# Fitting a nanobody to a bacterial cytotoxin

Let's begin with a designed nanobody, seated against the strands and helices of a bacterial cytotoxin. Every structure here is a computed model, and every outcome is a prediction from those models rather than a measurement.

Our target: MPKIEFSEHFLKLYDRLPAVIQDKVRKQIRLLAENPHHPSLQTKPIQGARGIYEARVDQNYRMTYERREDDTLLLRVVAQHDQAIKNP

Our starting binder: EVQLVESGGGLVQPGGSLTLSCAASGFTVSDYLMAWYRQAPGKKRELVAYIERSGSISYMKSVKGRFTISRDNAKNSVYLQMNSLRAEDTAVYYCAAIETSSLQMYWGQGTLVTVSS

The predicted pose of the binder on its target:
């Protein structure tokens, strides 16, 4: 099971999210920690950002992470879809 | 039961120093990402500094070089040493424990720091 860590940027963005979105993010973090391939995460690489992946939060929100050599997943961004993909 | 109790807040002159303490119970501080947040009057809460389970440390830009976060595993406590305090550092300071596998956050009740001449 991967080790999960958070960047400063991720934590700042998370803190500003509406409470209902924060709850969904926490649910998706638990899934990511258990199995990064869980179907509801819809994990996939981000084009143009080597080593950075996106995962689905809901219809409108995404989170991004990088996989490090020690199997750590570092959460980088959580935002509405276009913002998360443009600045992963 | 997870509990965080902050202490050490008070009134201090600009340029002064203050040490905040966060005593934890119901969990081991080295198993969590431990953080200090602050909220100034009329402002949104902001992340100030954190220490990861590994011991890696991060600071917000405006406090880097002036504030030091530390962790004492034997006392199950986290500290924020604040030097060169400015009026803009006036806020209620909160200790937080973050479970990284779920992003569950636990909060203390806060301690007030006032920087004023």
């Amino acid at each position: 099971m991967p080790k999960i860590e958070f960047s400063e940027h991720f934590l700042k963005l998370y803190d500003r999210l509406p409470a209902v979105i924060q709850d969904k993010v926490r649910k998706q973090i638990r899934l990511l920690a258990e199995n990064p391939h869980h179907p509801s995460l819809q994990t996939k690489p981000i084009q143009g950002a080597r080593g950075i992946y996106e995962a689905r939060v809901d219809q409108n929100y995404r989170m991004t992470y990088e996989r490090r050599e020690d199997d750590t997943l570092l959460l980088r961004v959580v935002a509405q879809h276009d913002q998360a993909i443009k600045n992963p | 039961e997870v509990q965080l109790v902050e202490s050490g807040g008070g009134l201090v002159q600009p340029g002064g120093s203050l040490t905040l303490s966060c005593a934890a119970s119901g969990f081991t501080v080295s198993d969590y990402l431990m953080a200090w947040y602050r909220q100034a009057p009329g402002k949104k809460r902001e992340l100030v500094a954190y220490i990861e389970r590994s011991g890696s440390i991060s600071y917000m830009k405006s406090v880097k070089g002036r504030f030091t976060i530390s962790r004492d595993n034997a006392k199950n406590s986290v500290y924020l040493q604040m030097n060169s305090l400015r009026a803009e550092d006036t806020a209620v300071y909160y200790c937080a424990a973050i479970e990284t596998s779920s992003l569950q956050m636990y909060w203390g009740q806060g301690t007030l720091v006032t920087v004023s001449s």

Numbering runs sequentially along each chain, not by an antibody scheme.

In the binder's CDR2, Y50 lies against target E8 and L11 and hydrogen-bonds to the backbone of target F6 and E8. Binder E52 sits near the like charge of target E5, with which binder R53 forms a salt bridge. From CDR3, T100, L103 and M105 cover the target's aromatic F6, F10 and Y14. The framework joins in, with L47 on target L11 and R45 paired with target D15.

Each variant is made from, and compared with, the best design so far: the incumbent.

## 1. E52R, R53T, T100S, Q104T

Together, E52R, R53T, T100S and Q104T severely compromise predicted affinity. In the incumbent, R53 pairs with target E5, while T100 touches target F6 and hydrogen-bonds to the target's I4 backbone. The variant removes that arginine and the threonine's methyl group, but it cannot be placed reliably, so we cannot say which change matters.

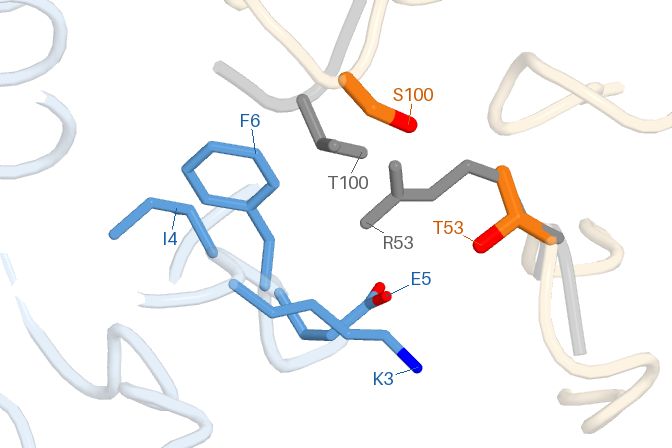
T100S and R53T, laid onto the earlier pose, with old side chains gray, new ones orange, and target K3, I4, E5 and F6 blue. Throughout, dashed lines are the polar contacts of just the one model drawn; the text follows the consensus of the predictions, so the two can differ.

## 2. R53T, E99R, Q104E, M105K

With R53T, E99R, Q104E and M105K, the binder is predicted to grip better. Position 105 trades methionine's contact with target Y14 for a lysine salt bridge to target D15, which binder R45 releases. T53 gives up the bridge to target E5 but also escapes the like charge of target K3, and binder E52 and S54 make new contacts with E5. Neither R99 nor E104 steadily touches the target.

Better placement of charge may explain the gain, though no mutation is isolated. All four carry forward.

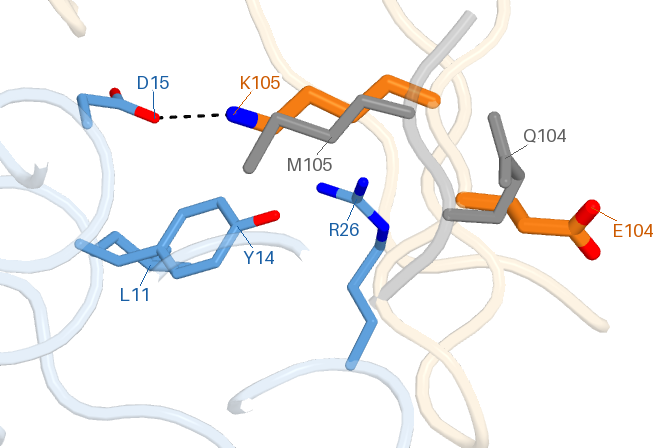
M105K and Q104E with target L11, Y14, D15 and R26.

## 3. Y50W

Y50W makes predicted binding far weaker. Think about what the tyrosine does: its ring rests on target E8 and L11 while its hydroxyl bonds to the target backbone. Tryptophan is bulkier and lacks that hydroxyl, so it probably cannot reproduce the fit, although we have no trustworthy pose to check.

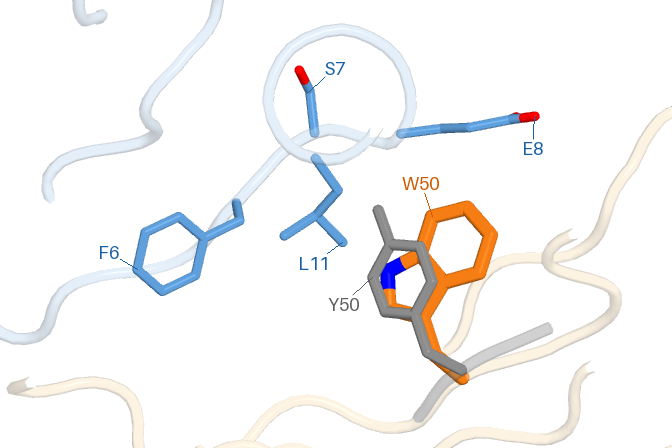
Y50W with target F6, S7, E8 and L11.

## 4. E52N

The binder bearing E52N is expected to stick about as well as the incumbent. Like glutamate, asparagine touches target E5 and hydrogen-bonds to the target's F6 backbone. It removes a like-charge pairing with E5, and binder L33, S54 and S58 gain contacts, yet none of this yields a clear advantage. E52 stays.

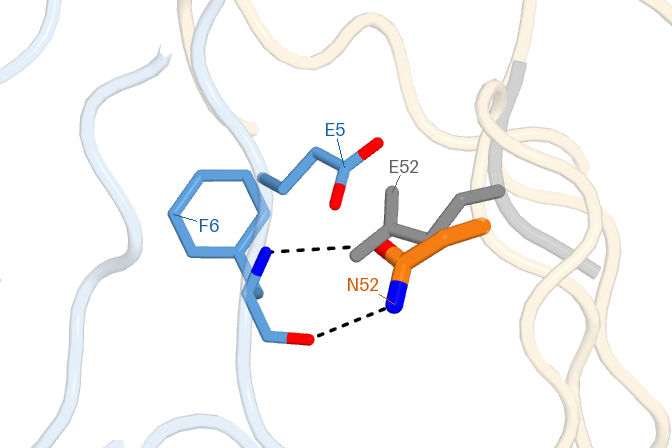
E52N with target E5 and F6.

## 5. Y59V, T100Q, S101A, K105F

The Y59V, T100Q, S101A and K105F mutations sharply reduce computed affinity. Positions 59 and 101 only graze the target before and after, and Q100 still touches target F6. The clearest change is at 105, where phenylalanine leans on target Y14 and the lysine's bridge to target D15 disappears. That loss is a plausible cause, even though binder R45 picks D15 up again.

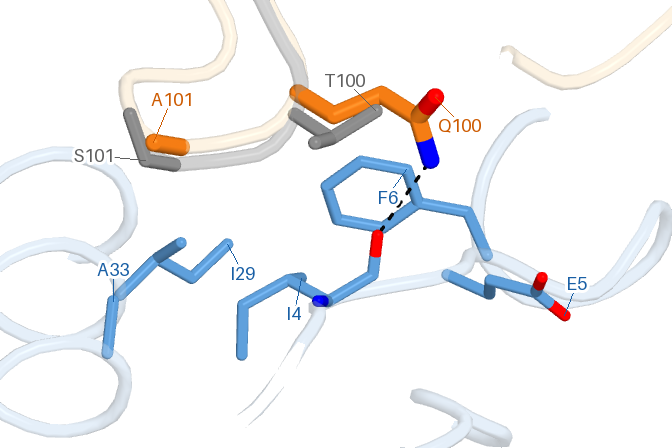
T100Q and S101A with target I4, E5, F6, I29 and A33.

## 6. S56R

With S56R, the modelled grip improves. Serine has no lasting contact, whereas arginine lies against target R68. Both are positive, but arginines can stack their flat ends, especially with an acid nearby, and binder E52 now forms a salt bridge to R68.

Binder T53 also gains a backbone hydrogen bond to target E5, and binder L33 meets target F6, while the binder's E52 and S54 lose hydrogen bonds. The benefit may come from this whole rearrangement. R56 joins the incumbent.

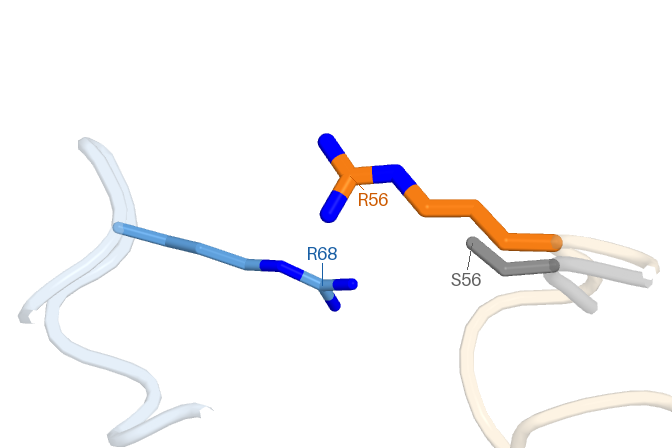
S56R with target R68.

## 7. E52R, I57P, S58N, T100P

E52R, I57P, S58N and T100P make predicted binding much weaker, and no dependable pose emerges. Arginine replaces the acid paired with target R68, and the S58 hydrogen bond to target E8 is put at risk. Prolines constrain the backbone, which could matter even at 57, where isoleucine has no steady target contact.

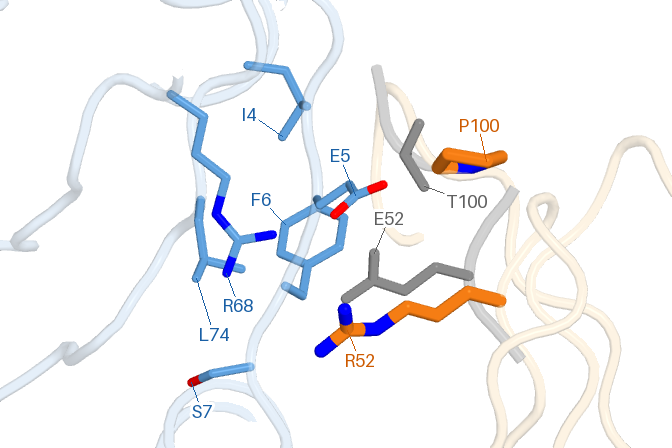
E52R and T100P with target I4, E5, F6, S7, R68 and L74.

## 8. E52N

This time, the binder bearing E52N is predicted to stick worse than the incumbent. What has changed since variant 4? With R56 present, E52 has a salt bridge to target R68, which neutral asparagine cannot keep. Binder R56 now pairs with target E5, and binder T53 loses its hydrogen bonds there. The value of a residue evidently depends on its neighbours.

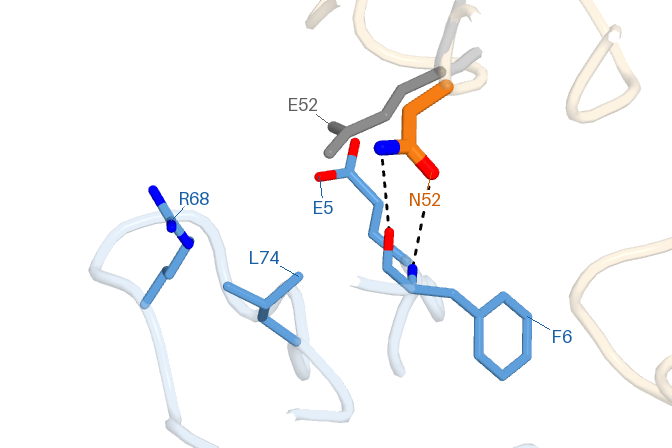
E52N with target E5, F6, R68 and L74.

## 9. Y59R, T100D, L103I, E104K

The Y59R, T100D, L103I and E104K mutations badly compromise predicted affinity. In the incumbent, Y59 and E104 are peripheral, but T100 touches target I4 and F6, and L103 nestles among target F6, F10, Y14 and R26. An aspartate beside that largely hydrophobic patch could be costly. Without a reliable pose, this remains a guess.

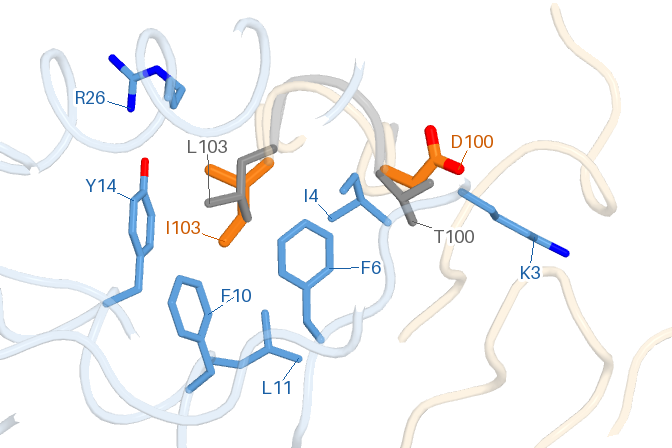
L103I and T100D with target K3, I4, F6, F10, L11, Y14 and R26.

## 10. E52R, T100S, L103F, E104I

With E52R, T100S, L103F and E104I, the binder is expected to grip far worse. Again the charge facing target R68 is reversed, while the side chains over target F6 shrink at 100 and grow at 103. Either change might disturb the fit, but the modelled complex is too uncertain to tell us.

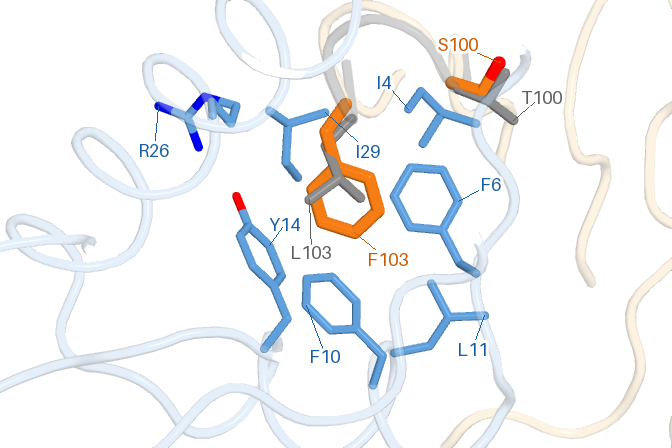
L103F and T100S with target I4, F6, F10, L11, Y14, R26 and I29.

## 11. D31S, E52D, S58A, L103G

D31S, E52D, S58A and L103G leave predicted binding about the same. Glycine gives up leucine's hydrophobic contacts and makes a backbone hydrogen bond to target Y14. D52 lacks the bridge to target R68, A58 touches target E8 without a hydrogen bond, and position 31 stays out of contact.

New hydrogen bonds from binder Y37 to target D15 and binder S54 to target K3 may compensate, but the contacts don't fully explain this tolerance. The incumbent stays.

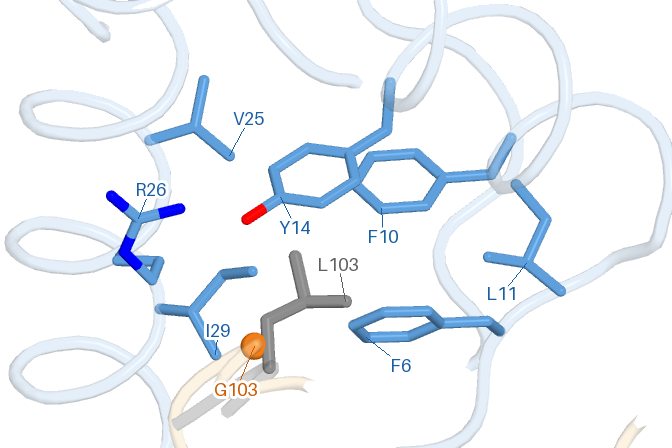
L103G with target F6, F10, L11, Y14, V25, R26 and I29.

## 12. K105W

The binder bearing K105W is predicted to stick far worse than the incumbent. Tryptophan settles against target L11 and Y14, and the salt bridge to target D15 is gone. This single mutation supports our suspicion from variant 5: aromatic contact here seems a poor exchange for lysine's charge pair.

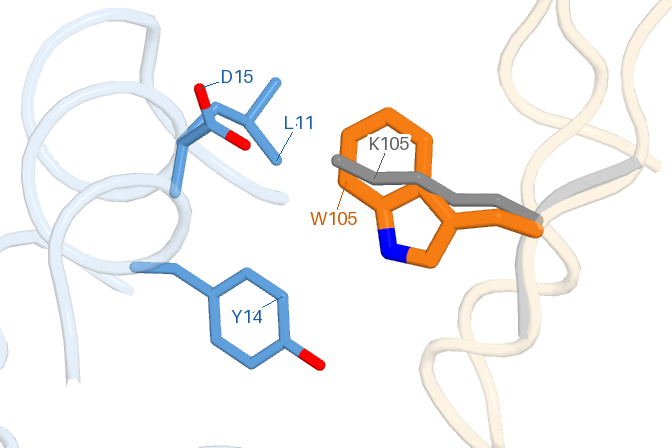
K105W with target L11, Y14 and D15.

## 13. E52N, G55D, R99E, K105Q

The E52N, G55D, R99E and K105Q mutations greatly lower computed affinity, leaving no credible pose. Neutral amides replace the binder's salt-bridge partners for target R68 and D15, which is a likely reason. G55 and R99 have no steady target contacts, though making them acidic could also contribute.

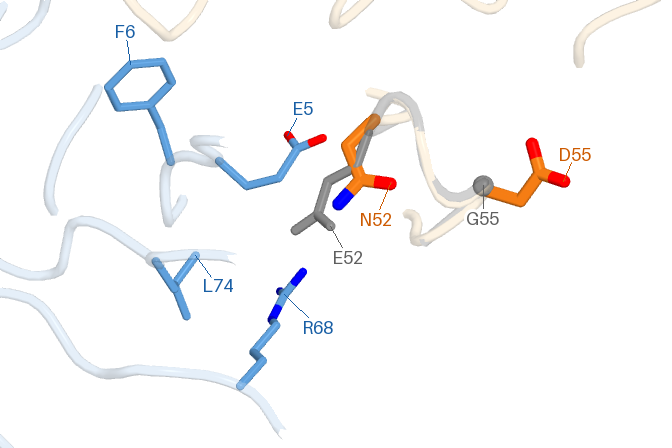
E52N and G55D, laid onto the earlier pose, with target E5, F6, R68 and L74.

## 14. L33F

With L33F, the predicted grip is much worse. Leucine in CDR1 touches target F6; phenylalanine reaches target L11 too, and binder I98 gains contact with both. But look at the price: binder L47 leaves L11, and binder Y50 loses its hydrogen bonds to the target backbone. The larger ring appears to crowd out more valuable interactions.

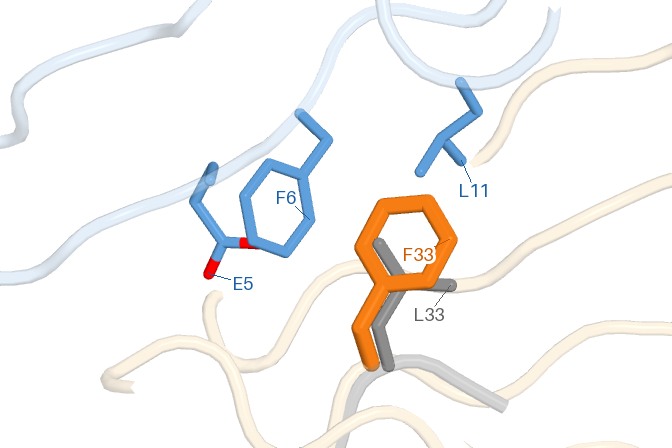
L33F with target E5, F6 and L11.

## 15. T100K

T100K makes modelled binding far weaker. Lysine keeps the hydrogen bond to the target's I4 backbone and the contact with target F6, but no longer nestles against I4. Over in CDR2, E52 loses target R68 and T53 loses its bonds to target E5, despite other contacts forming there. A long, charged side chain may shift how the whole binder sits.

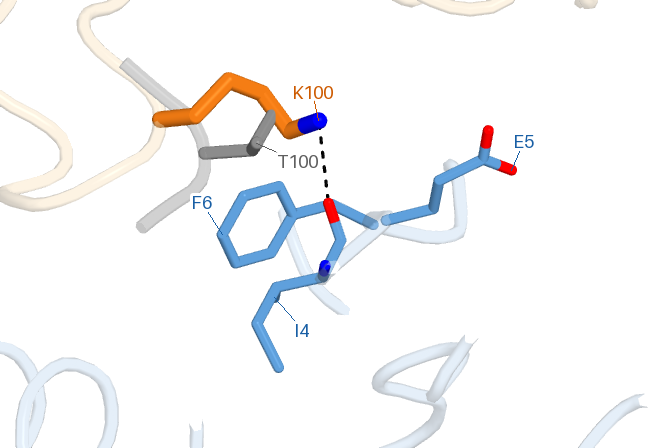
T100K with target I4, E5 and F6.

## 16. E52R, T100P, E104R, K105M

The binder bearing E52R, T100P, E104R and K105M is expected to stick much worse than the incumbent. It gives up the charges that pair with target R68 and D15, and puts proline where threonine meets target I4 and F6. E104 only brushes target R30. The new placement is unreliable, so we cannot divide the blame.

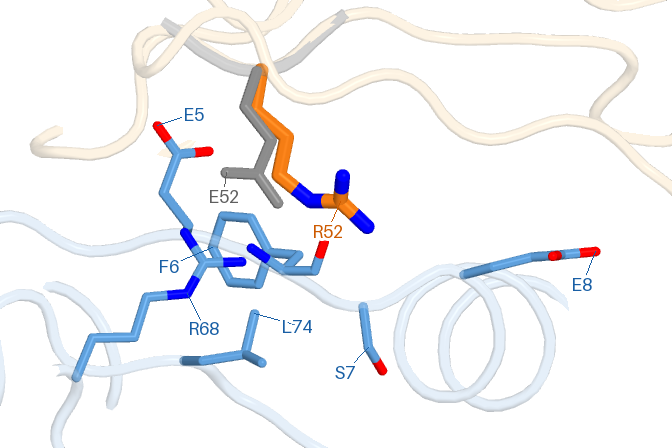
E52R, laid onto the earlier pose, with target E5, F6, S7, E8, R68 and L74.

## 17. E52F

The E52F mutation severely compromises predicted affinity. Glutamate sits by target E5 and R68, whereas phenylalanine lands on target E8 and K12. Binder L33 loses target F6, and binder T53 loses its bonds to target E5. This suggests that the ring fits poorly in the charged site and the binder shifts to accommodate it.

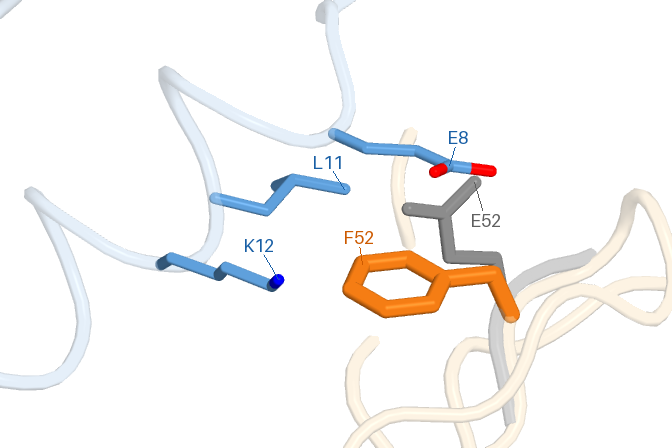
E52F, with the old binder laid onto the new pose, and target E8, L11 and K12.

## What this target wants

The best design overall is variant 6, carrying R53T, S56R, E99R, Q104E and M105K. It is predicted to bind far better than the start, and its interface is modelled with confidence.

Its sequence: EVQLVESGGGLVQPGGSLTLSCAASGFTVSDYLMAWYRQAPGKKRELVAYIETSGRISYMKSVKGRFTISRDNAKNSVYLQMNSLRAEDTAVYYCAAIRTSSLEKYWGQGTLVTVSS

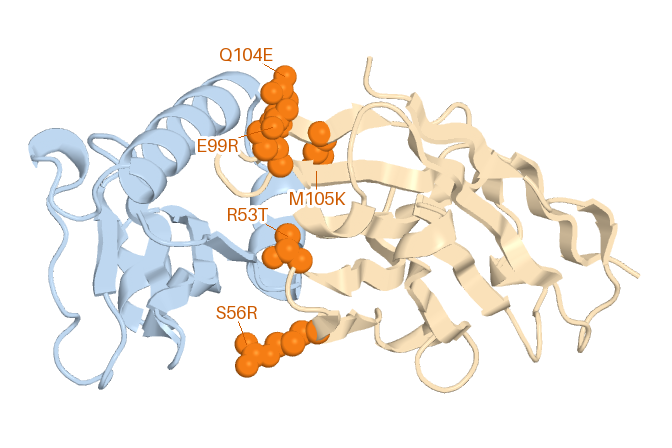
The whole final complex, with the target pale blue, the binder pale orange, and side chains that differ from the start as orange spheres.

So what do we take away? The predictions favor a close fit around target I4, F6 and L11. On the binder, that means tyrosine at 50 to bond to the target backbone, leucine at 33 and a compact threonine at 100. Leucine at 103 covers the target's aromatic patch, although glycine is tolerated there alongside other mutations.

Around that core, they favor well-placed charges: lysine at 105 for target D15, and arginine at 56 with glutamate at 52 for target R68, while binder T53 bonds to target E5. Once R56 is present, an acid at 52 looks preferable, with aspartate tolerated in one combination.

They disfavor larger side chains at binder positions 33, 50 and 100, and aromatics at 52 or 105. Every variant with arginine at 52 or a new proline also fares badly, though always in company. Above all, the predictions argue against adding hydrophobic bulk at the expense of the Y50 hydrogen bonds or the K105 salt bridge.